A binder for this zinc-ribbon domain protein from Betaproteobacteria faces a mixed chemical problem. The site consists mostly of loops, where aromatic rings lie among charged side chains and exposed backbone, so a partner must cover greasy surface while satisfying the polar groups beside it.

The target sequence: MTISIDRSQWCRRSQRTTGHYDEDATEYEGIRCKCRLCTRSFVFTAEEQKNAYEVEKRFVWYLPKHCKECASHRESIEEPTKASRQEEGVSLNPVSC

The starting design, an 88-residue minibinder: GSYRIVMEIELSSGEIITTDETFNTMQEVIEFYIKITEMLLKKNKGLSKSSRRRGEVFLKDLKKIRKNGDDIPVEDNADFIMNIFTKQ

In silico complex, binder last:
């Protein structure tokens, strides 16, 4: 079973990019990620990518920061992590498109 | 607003590249991402062919965004860069 890319369902900002794959890619593939809390490898599956980019309209360079186990508890953990927009009275939602 | 970019990238050699930079504008962040992506493509000798292709596509997209003045959520790019270039 394949999980096809429908770029027309990406948010407007994502459509300005090629995403994780080149222009000709037609299917999502699992992306190996590292959990920022426990450092274990996990897979951002093709199905999860389609949901995130086409349904939830997350920006196409979005990747999950935590594995599923850590995500259930992450709100109580503070991390100095990668790029973040420092707030000056503006709140960003996960759907930033 | 200001943007803080924090990355830790372990290269195939075992070298760890870290950054903790703050910028005032999205344009400065995009320029920084272009420069660090170019450096990583040159420096990371053990980068797989597929990861190298991902990095080249990403760099091309960033340069197009810079040229066009496009608005993007730059905070997600640090994750993307780390995913491409850090040792798996």
């Amino acid at each position: 079973m394949t999980i096809s890319i429908d770029r027309s369902q990406w948010c407007r900002r994502s459509q300005r990019t090629t995403g994780h794959y080149d222009e000709d890619a037609t299917e999502y593939e699992g992306i190996r990620c590292k959990c920022r809390l426990c450092t274990r490898s996990f897979v951002f599956t093709a199905e999860e990518q389609k949901n995130a980019y086409e349904v939830e309209k997350r920006f196409v360079w979005y990747l999950p920061k935590h594995c599923k186990e850590c995500a259930s508890h992450r709100e109580s953990i503070e991390e100095p992590t990668k790029a973040s927009r420092q707030e000056e009275g503006v709140s960003l939602n996960p759907v930033s498109c | 607003g200001s943007y803080r970019i924090v990355m830790e990238i372990e290269l195939s050699s075992g070298e760890i590249i870290t950054t903790d930079e703050t910028f005032n504008t999205m344009q400065e962040v995009i320029e920084f991402y272009i420069k660090i992506t170019e450096m990583l493509l040159k420096k990371n000798k053990g980068l797989s062919k597929s990861s190298r292709r991902r990095g080249e596509v990403f760099l091309k997209d960033l340069k197009k965004i810079r040229k066009n003045g496009d608005d993007i959520p730059v905070e997600d790019n640090a994750d993307f860069i780390m995913n491409i270039f850090t040792k798996q």

All structures and binding outcomes described here come from computation, not measurement. At the start, the binder's first strand pairs with the target's K82–Q86 stretch, while its second and third helices flank target W61. Each round mutates the current lead, the best design so far, and is judged against it.

The first round combines G1→A, K64→L and Q88→G. Binder G1 hydrogen-bonds through its backbone to target E88, K64 in the second helix grazes target R16, and the terminal Q88 rests on target R32. The variant is expected to be a much weaker binder. It has no reliable modelled pose, so the loss cannot be traced to a particular contact or mutation.

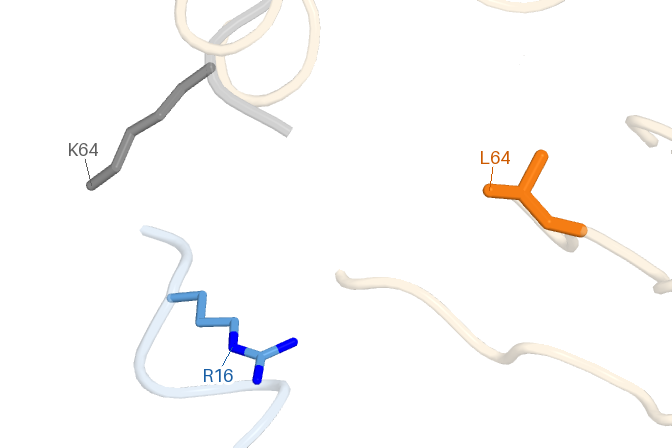
K64→L near target R16, overlaid on the earlier pose, with the old side chain gray, the new one orange and the target blue. Only one of the repeated predictions is pictured each time, with dashes for its possible hydrogen bonds; the description keeps to bonds found in a majority of the models.

R54→N changes a second-helix arginine that hydrogen-bonds to target H20. Much weaker binding is expected. The asparagine only brushes target H20 and W61, and binder V57 leaves target D22, although hydrogen bonds appear elsewhere. Asparagine is probably too short to lie firmly against the histidine.

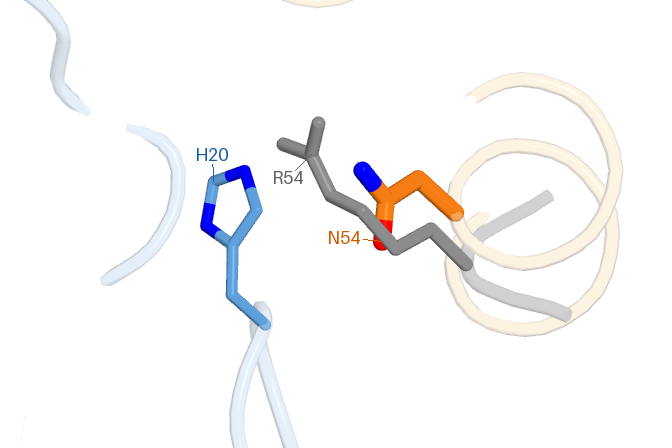
R54→N beside target H20.

Next come R4→Q, P73→T and N77→F. Binder R4 pairs its strand backbone with target S84 and touches Q86, the loop residue P73 lies against target R13 and F59, and N77 in the third helix meets target W61. This combination is expected to bind far more weakly. No dependable pose emerges, and the three effects cannot be separated.

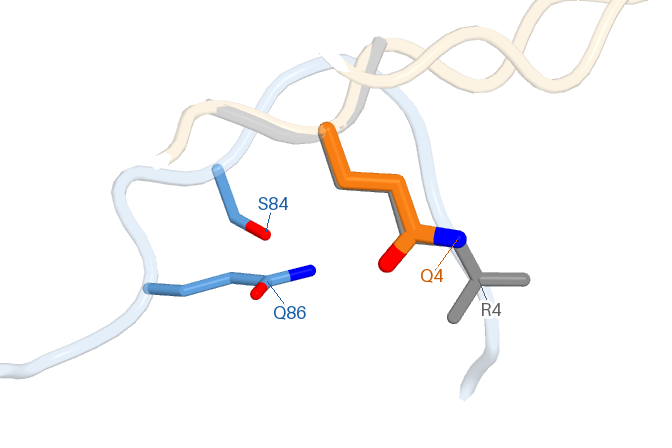
R4→Q with target S84 and Q86, overlaid on the earlier pose.

L62→Y puts a phenol ring in place of a second-helix leucine that touches target W61. The result is expected to be a much weaker binder. The tyrosine still meets the tryptophan, and binder K64 gains a salt bridge to target E23, so the contacts do not explain the loss.

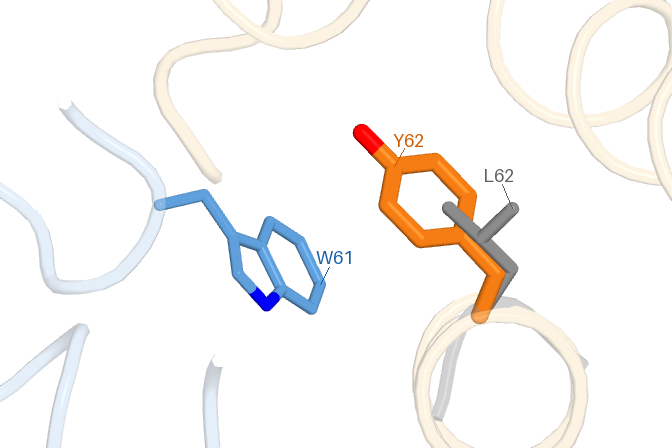
L62→Y beside target W61.

F80→A removes a third-helix ring that lies against target H20 and W61. This variant is expected to be a stronger binder and becomes the current lead. Alanine still touches the tryptophan, binder D61 gains hydrogen bonds to target W61 and the G19 backbone, and binder K64 pairs with target E23. Binder I65 loses its contact with target W61, and binder D71 its salt bridge to target R13. Removing bulk plausibly lets the target's tryptophan and neighbouring loop settle against binder D61.

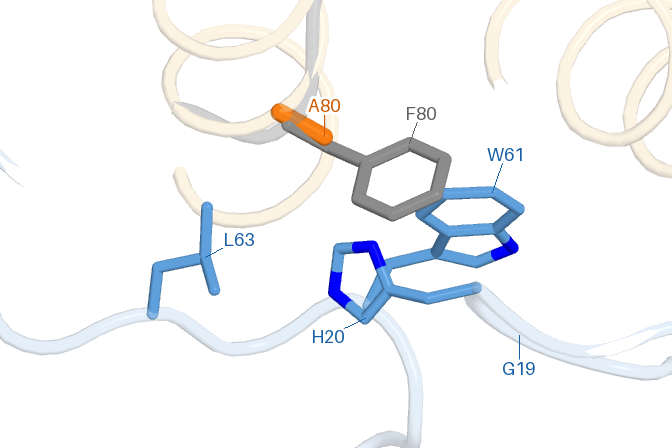
F80→A with target G19, H20, W61 and L63.

In the third helix, D79→F replaces an aspartate that forms salt bridges with target R36 and K65. Expected binding is about the same, and the mutation is not kept. The ring lies against both basic residues, so contact with their long side chains may offset the lost charge pairing.

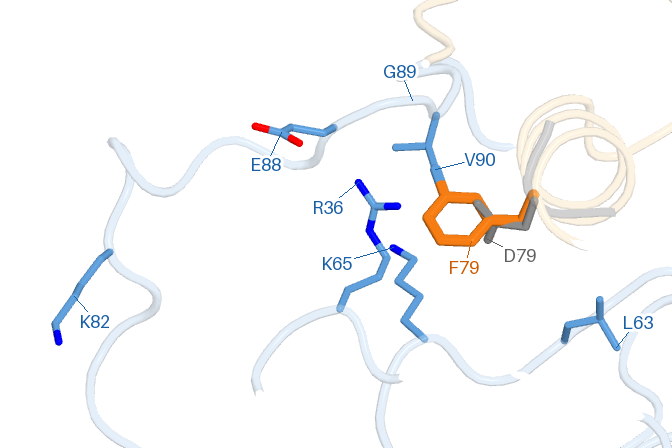
D79→F among target residues including R36, L63 and K65.

The next round joins R54→I, D76→L and Q88→D. Binder R54 hydrogen-bonds to target H20, D76 in the third helix touches target Y62, and Q88 now only skims target R32. A weaker binder is expected. The pose shifts, placing I54 on target H20 and W61 and L76 on target F59 and W61, while D88 finds no steady partner. Binder S2 and R4 lose their backbone pairing with the target, which may outweigh the new nonpolar contacts.

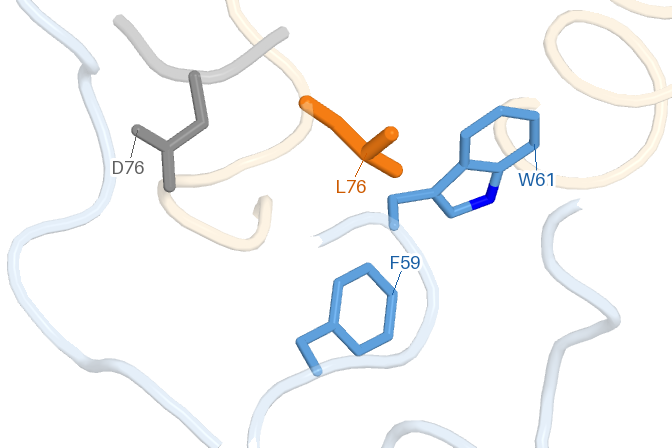
D76→L with target F59 and W61, the old binder overlaid on the new pose.

V57→I adds a carbon to a second-helix side chain that touches target W61. The variant is expected to be a stronger binder and takes over as the current lead. Isoleucine keeps that contact and also reaches target T18, Y21 and D22, suggesting that it helps by spanning the gap between the tryptophan and this loop.

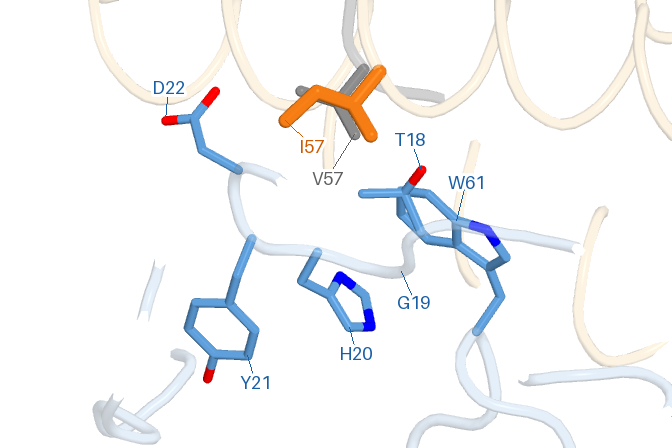
V57→I with target W61 and the loop from T18 to D22.

I57→N, F58→M and D79→N are then made together. Binder I57 spans the target's loop and W61, its neighbour F58 touches the same tryptophan, and D79 pairs with target R36 and K65. Stronger binding is expected, and all three mutations join F80→A in the current lead. N57 hydrogen-bonds to the backbone of target G19, both N57 and M58 touch target W61, and N79 hydrogen-bonds to target R36 and the L63 backbone. Binder R54 also gains packing against target H20, and binder I84 against target W61. The amides may suit the exposed backbone here, though no single mutation can be credited.

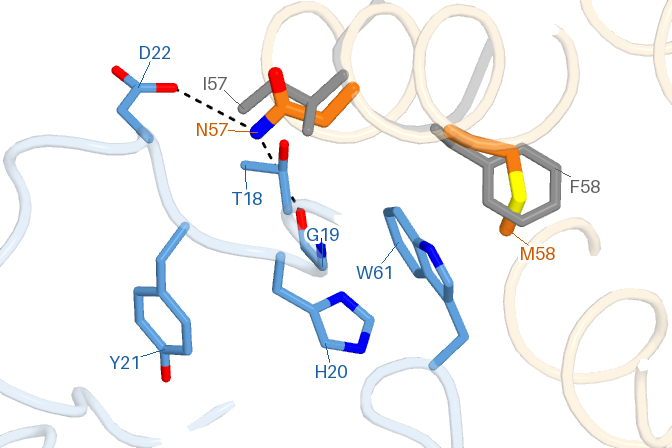
I57→N and F58→M with target W61 and residues T18 to D22.

N83→Y replaces a third-helix asparagine that hydrogen-bonds to the backbone of target R32 and touches L63. This design is expected to be a weaker binder. Tyrosine contacts target C33, K34 and L63 and bonds to the K34 and P64 backbones, but the bond to R32 disappears. So do the links from binder N57 to target G19 and from binder I84 to target W61, suggesting that the ring disturbs the fit elsewhere.

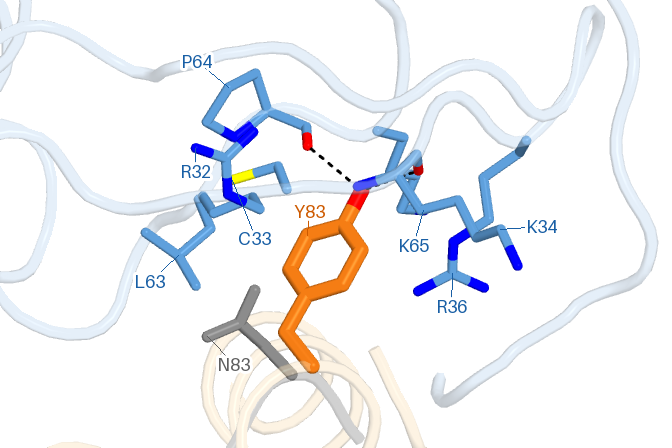
N83→Y with target residues including R32, C33, K34, L63 and P64.

Y3→K alters a first-strand residue that now only grazes target S84 and Q86. Predicted binding is essentially unchanged, and the current lead stays. Lysine makes no lasting target contact, so this side chain probably contributes little.

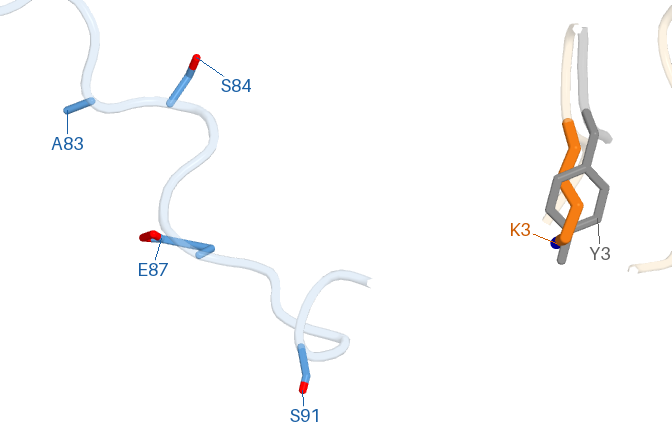
Y3→K near target A83, S84, E87 and S91.

Another round combines Y3→Q, I72→V and N83→Y. Binder Y3 skims target S84 and Q86, the loop residue I72 rests on target F59, and N83 meets target L63 and the R32 backbone. The variant is expected to bind more weakly. Q3 has no steady partner, V72 retains target F59, and Y83 lies against target H20, I31, C33 and L63. Hydrogen bonds to target R32, G19 and H20 are lost. The tyrosine is a plausible cause, given its effect alone.

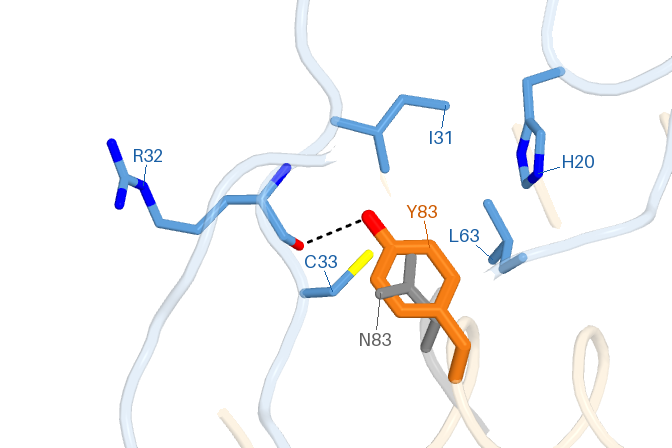
N83→Y with target H20, I31, R32, C33 and L63.

R54→Y, N57→K and M82→Q follow. Binder R54 bonds to target H20, N57 engages target G19 and W61, and M82 in the third helix lightly touches target R36. An equally strong binder, or nearly so, is expected, and none of the mutations is kept. Y54 lies against the histidine, K57 forms a salt bridge with target D22 while touching H20, Y21 and W61, and Q82 remains marginal. The new interactions may simply replace the old hydrogen bonds.

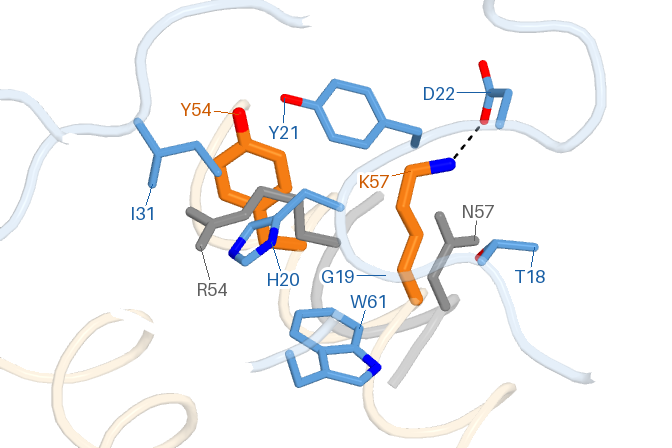
N57→K and R54→Y with target residues including H20, Y21, D22 and W61.

R54→Y, N57→H and D71→Y change the same partners of target H20 and G19, along with a loop residue whose backbone bonds to target R13. Expected binding hardly moves, leaving the current lead in place. Y54 rests on target H20, H57 hydrogen-bonds to target D22 and still touches W61, and Y71 preserves the backbone bond. The target's loop appears to accept several kinds of partner.

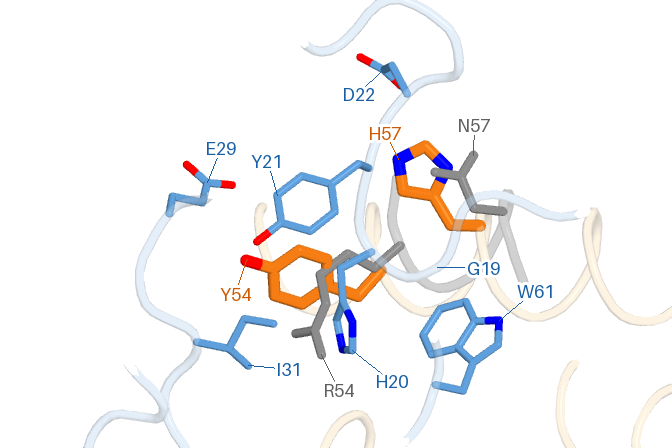
N57→H and R54→Y with target residues including G19, H20, D22 and W61.

The following round makes R53→I, N68→M and I72→V. In the second helix, binder R53 forms a salt bridge with target D22 and N68 brushes target R16, while I72 sits on target F59. A much weaker binder is expected. It adopts a different pose, with I53 lacking a steady contact, M68 against target T17, F59 and W61, and V72 still on F59. Losing the charge pair while adding a greasy side chain may reposition the binder, but neither effect is isolated.

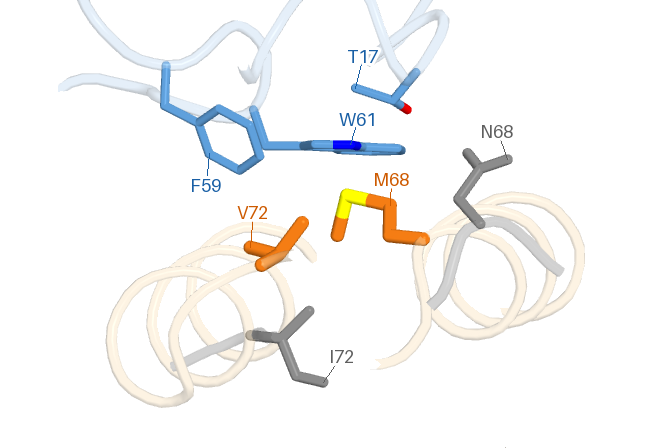
N68→M and I72→V with target T17, F59 and W61, the old binder overlaid on the new pose.

G1→R adds a long, charged side chain at the binder's amino terminus, where the backbone bonds to target E88. The variant is expected to bind about as well and is not adopted. Arginine holds no steady contact, which suggests that the terminal bond matters little.

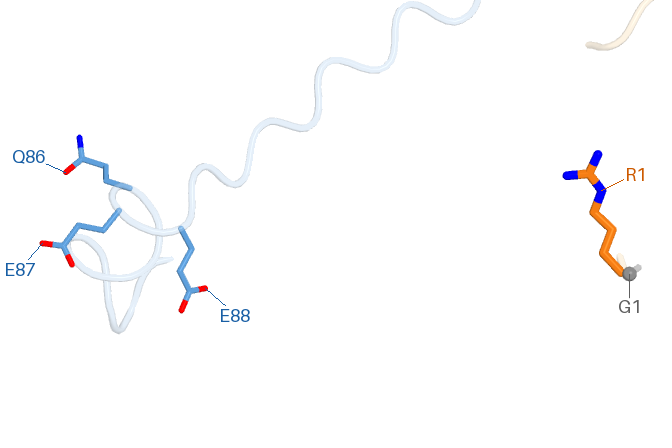
G1→R near target Q86, E87 and E88.

G1→S places a small hydroxyl side chain on the same partner of target E88. No real change in binding is expected, and glycine stays. Serine also lacks a persistent contact, as would fit a mobile chain end.

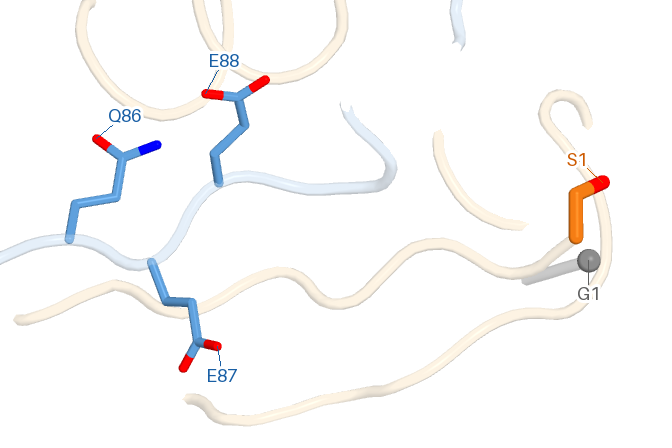
G1→S near target Q86, E87 and E88.

I72→W enlarges the binder loop residue that rests on target F59. This variant is expected to be a much weaker binder. It has no trustworthy pose, so crowding by the indole ring is only a possible explanation.

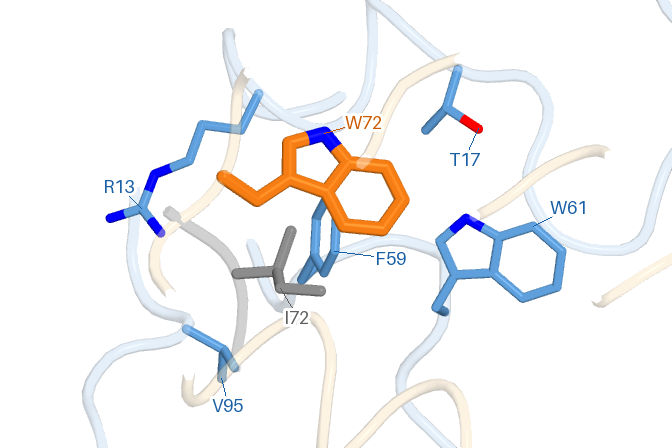
I72→W with target R13, T17, F59, W61 and V95.

The best design overall carries V57→N, F58→M, D79→N and F80→A. It is expected to be a much stronger binder than the starting design, and its interface is predicted with confidence.

Its sequence: GSYRIVMEIELSSGEIITTDETFNTMQEVIEFYIKITEMLLKKNKGLSKSSRRRGENMLKDLKKIRKNGDDIPVEDNANAIMNIFTKQ

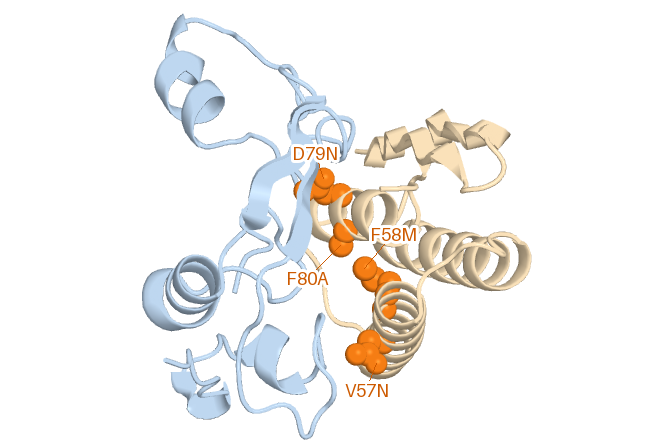
The final complex, with the target pale blue, the binder pale orange and side chains that differ from the start as orange spheres.

The predictions favor a binder that surrounds target W61 with moderately sized side chains and hydrogen-bonds to the loops nearby. Binder M58 and I84 supply nonpolar contact, D61 bonds to target T18, G19 and W61, and position 80 does better with alanine than with phenylalanine. Binder position 57 should reach the target's T18–D22 loop, as asparagine does. Position 54 suits a side chain large enough to lie against target H20, either arginine or, in the combinations tried, tyrosine.

Around this centre, the favored design pairs binder R53 with target D22 and binder D70 with target R16, rests binder I72 and P73 on target F59, and keeps backbone pairing near target Q86. Binder N83 offers a compact amide to the backbone of target R32, whereas position 79 needs no charge and positions 1 and 3 tolerate change. The predictions disfavor asparagine at binder position 54, tyrosine at 62 or 83, and tryptophan at 72, as well as combinations that trade polar anchors for greasy contacts and move the binder from its pose.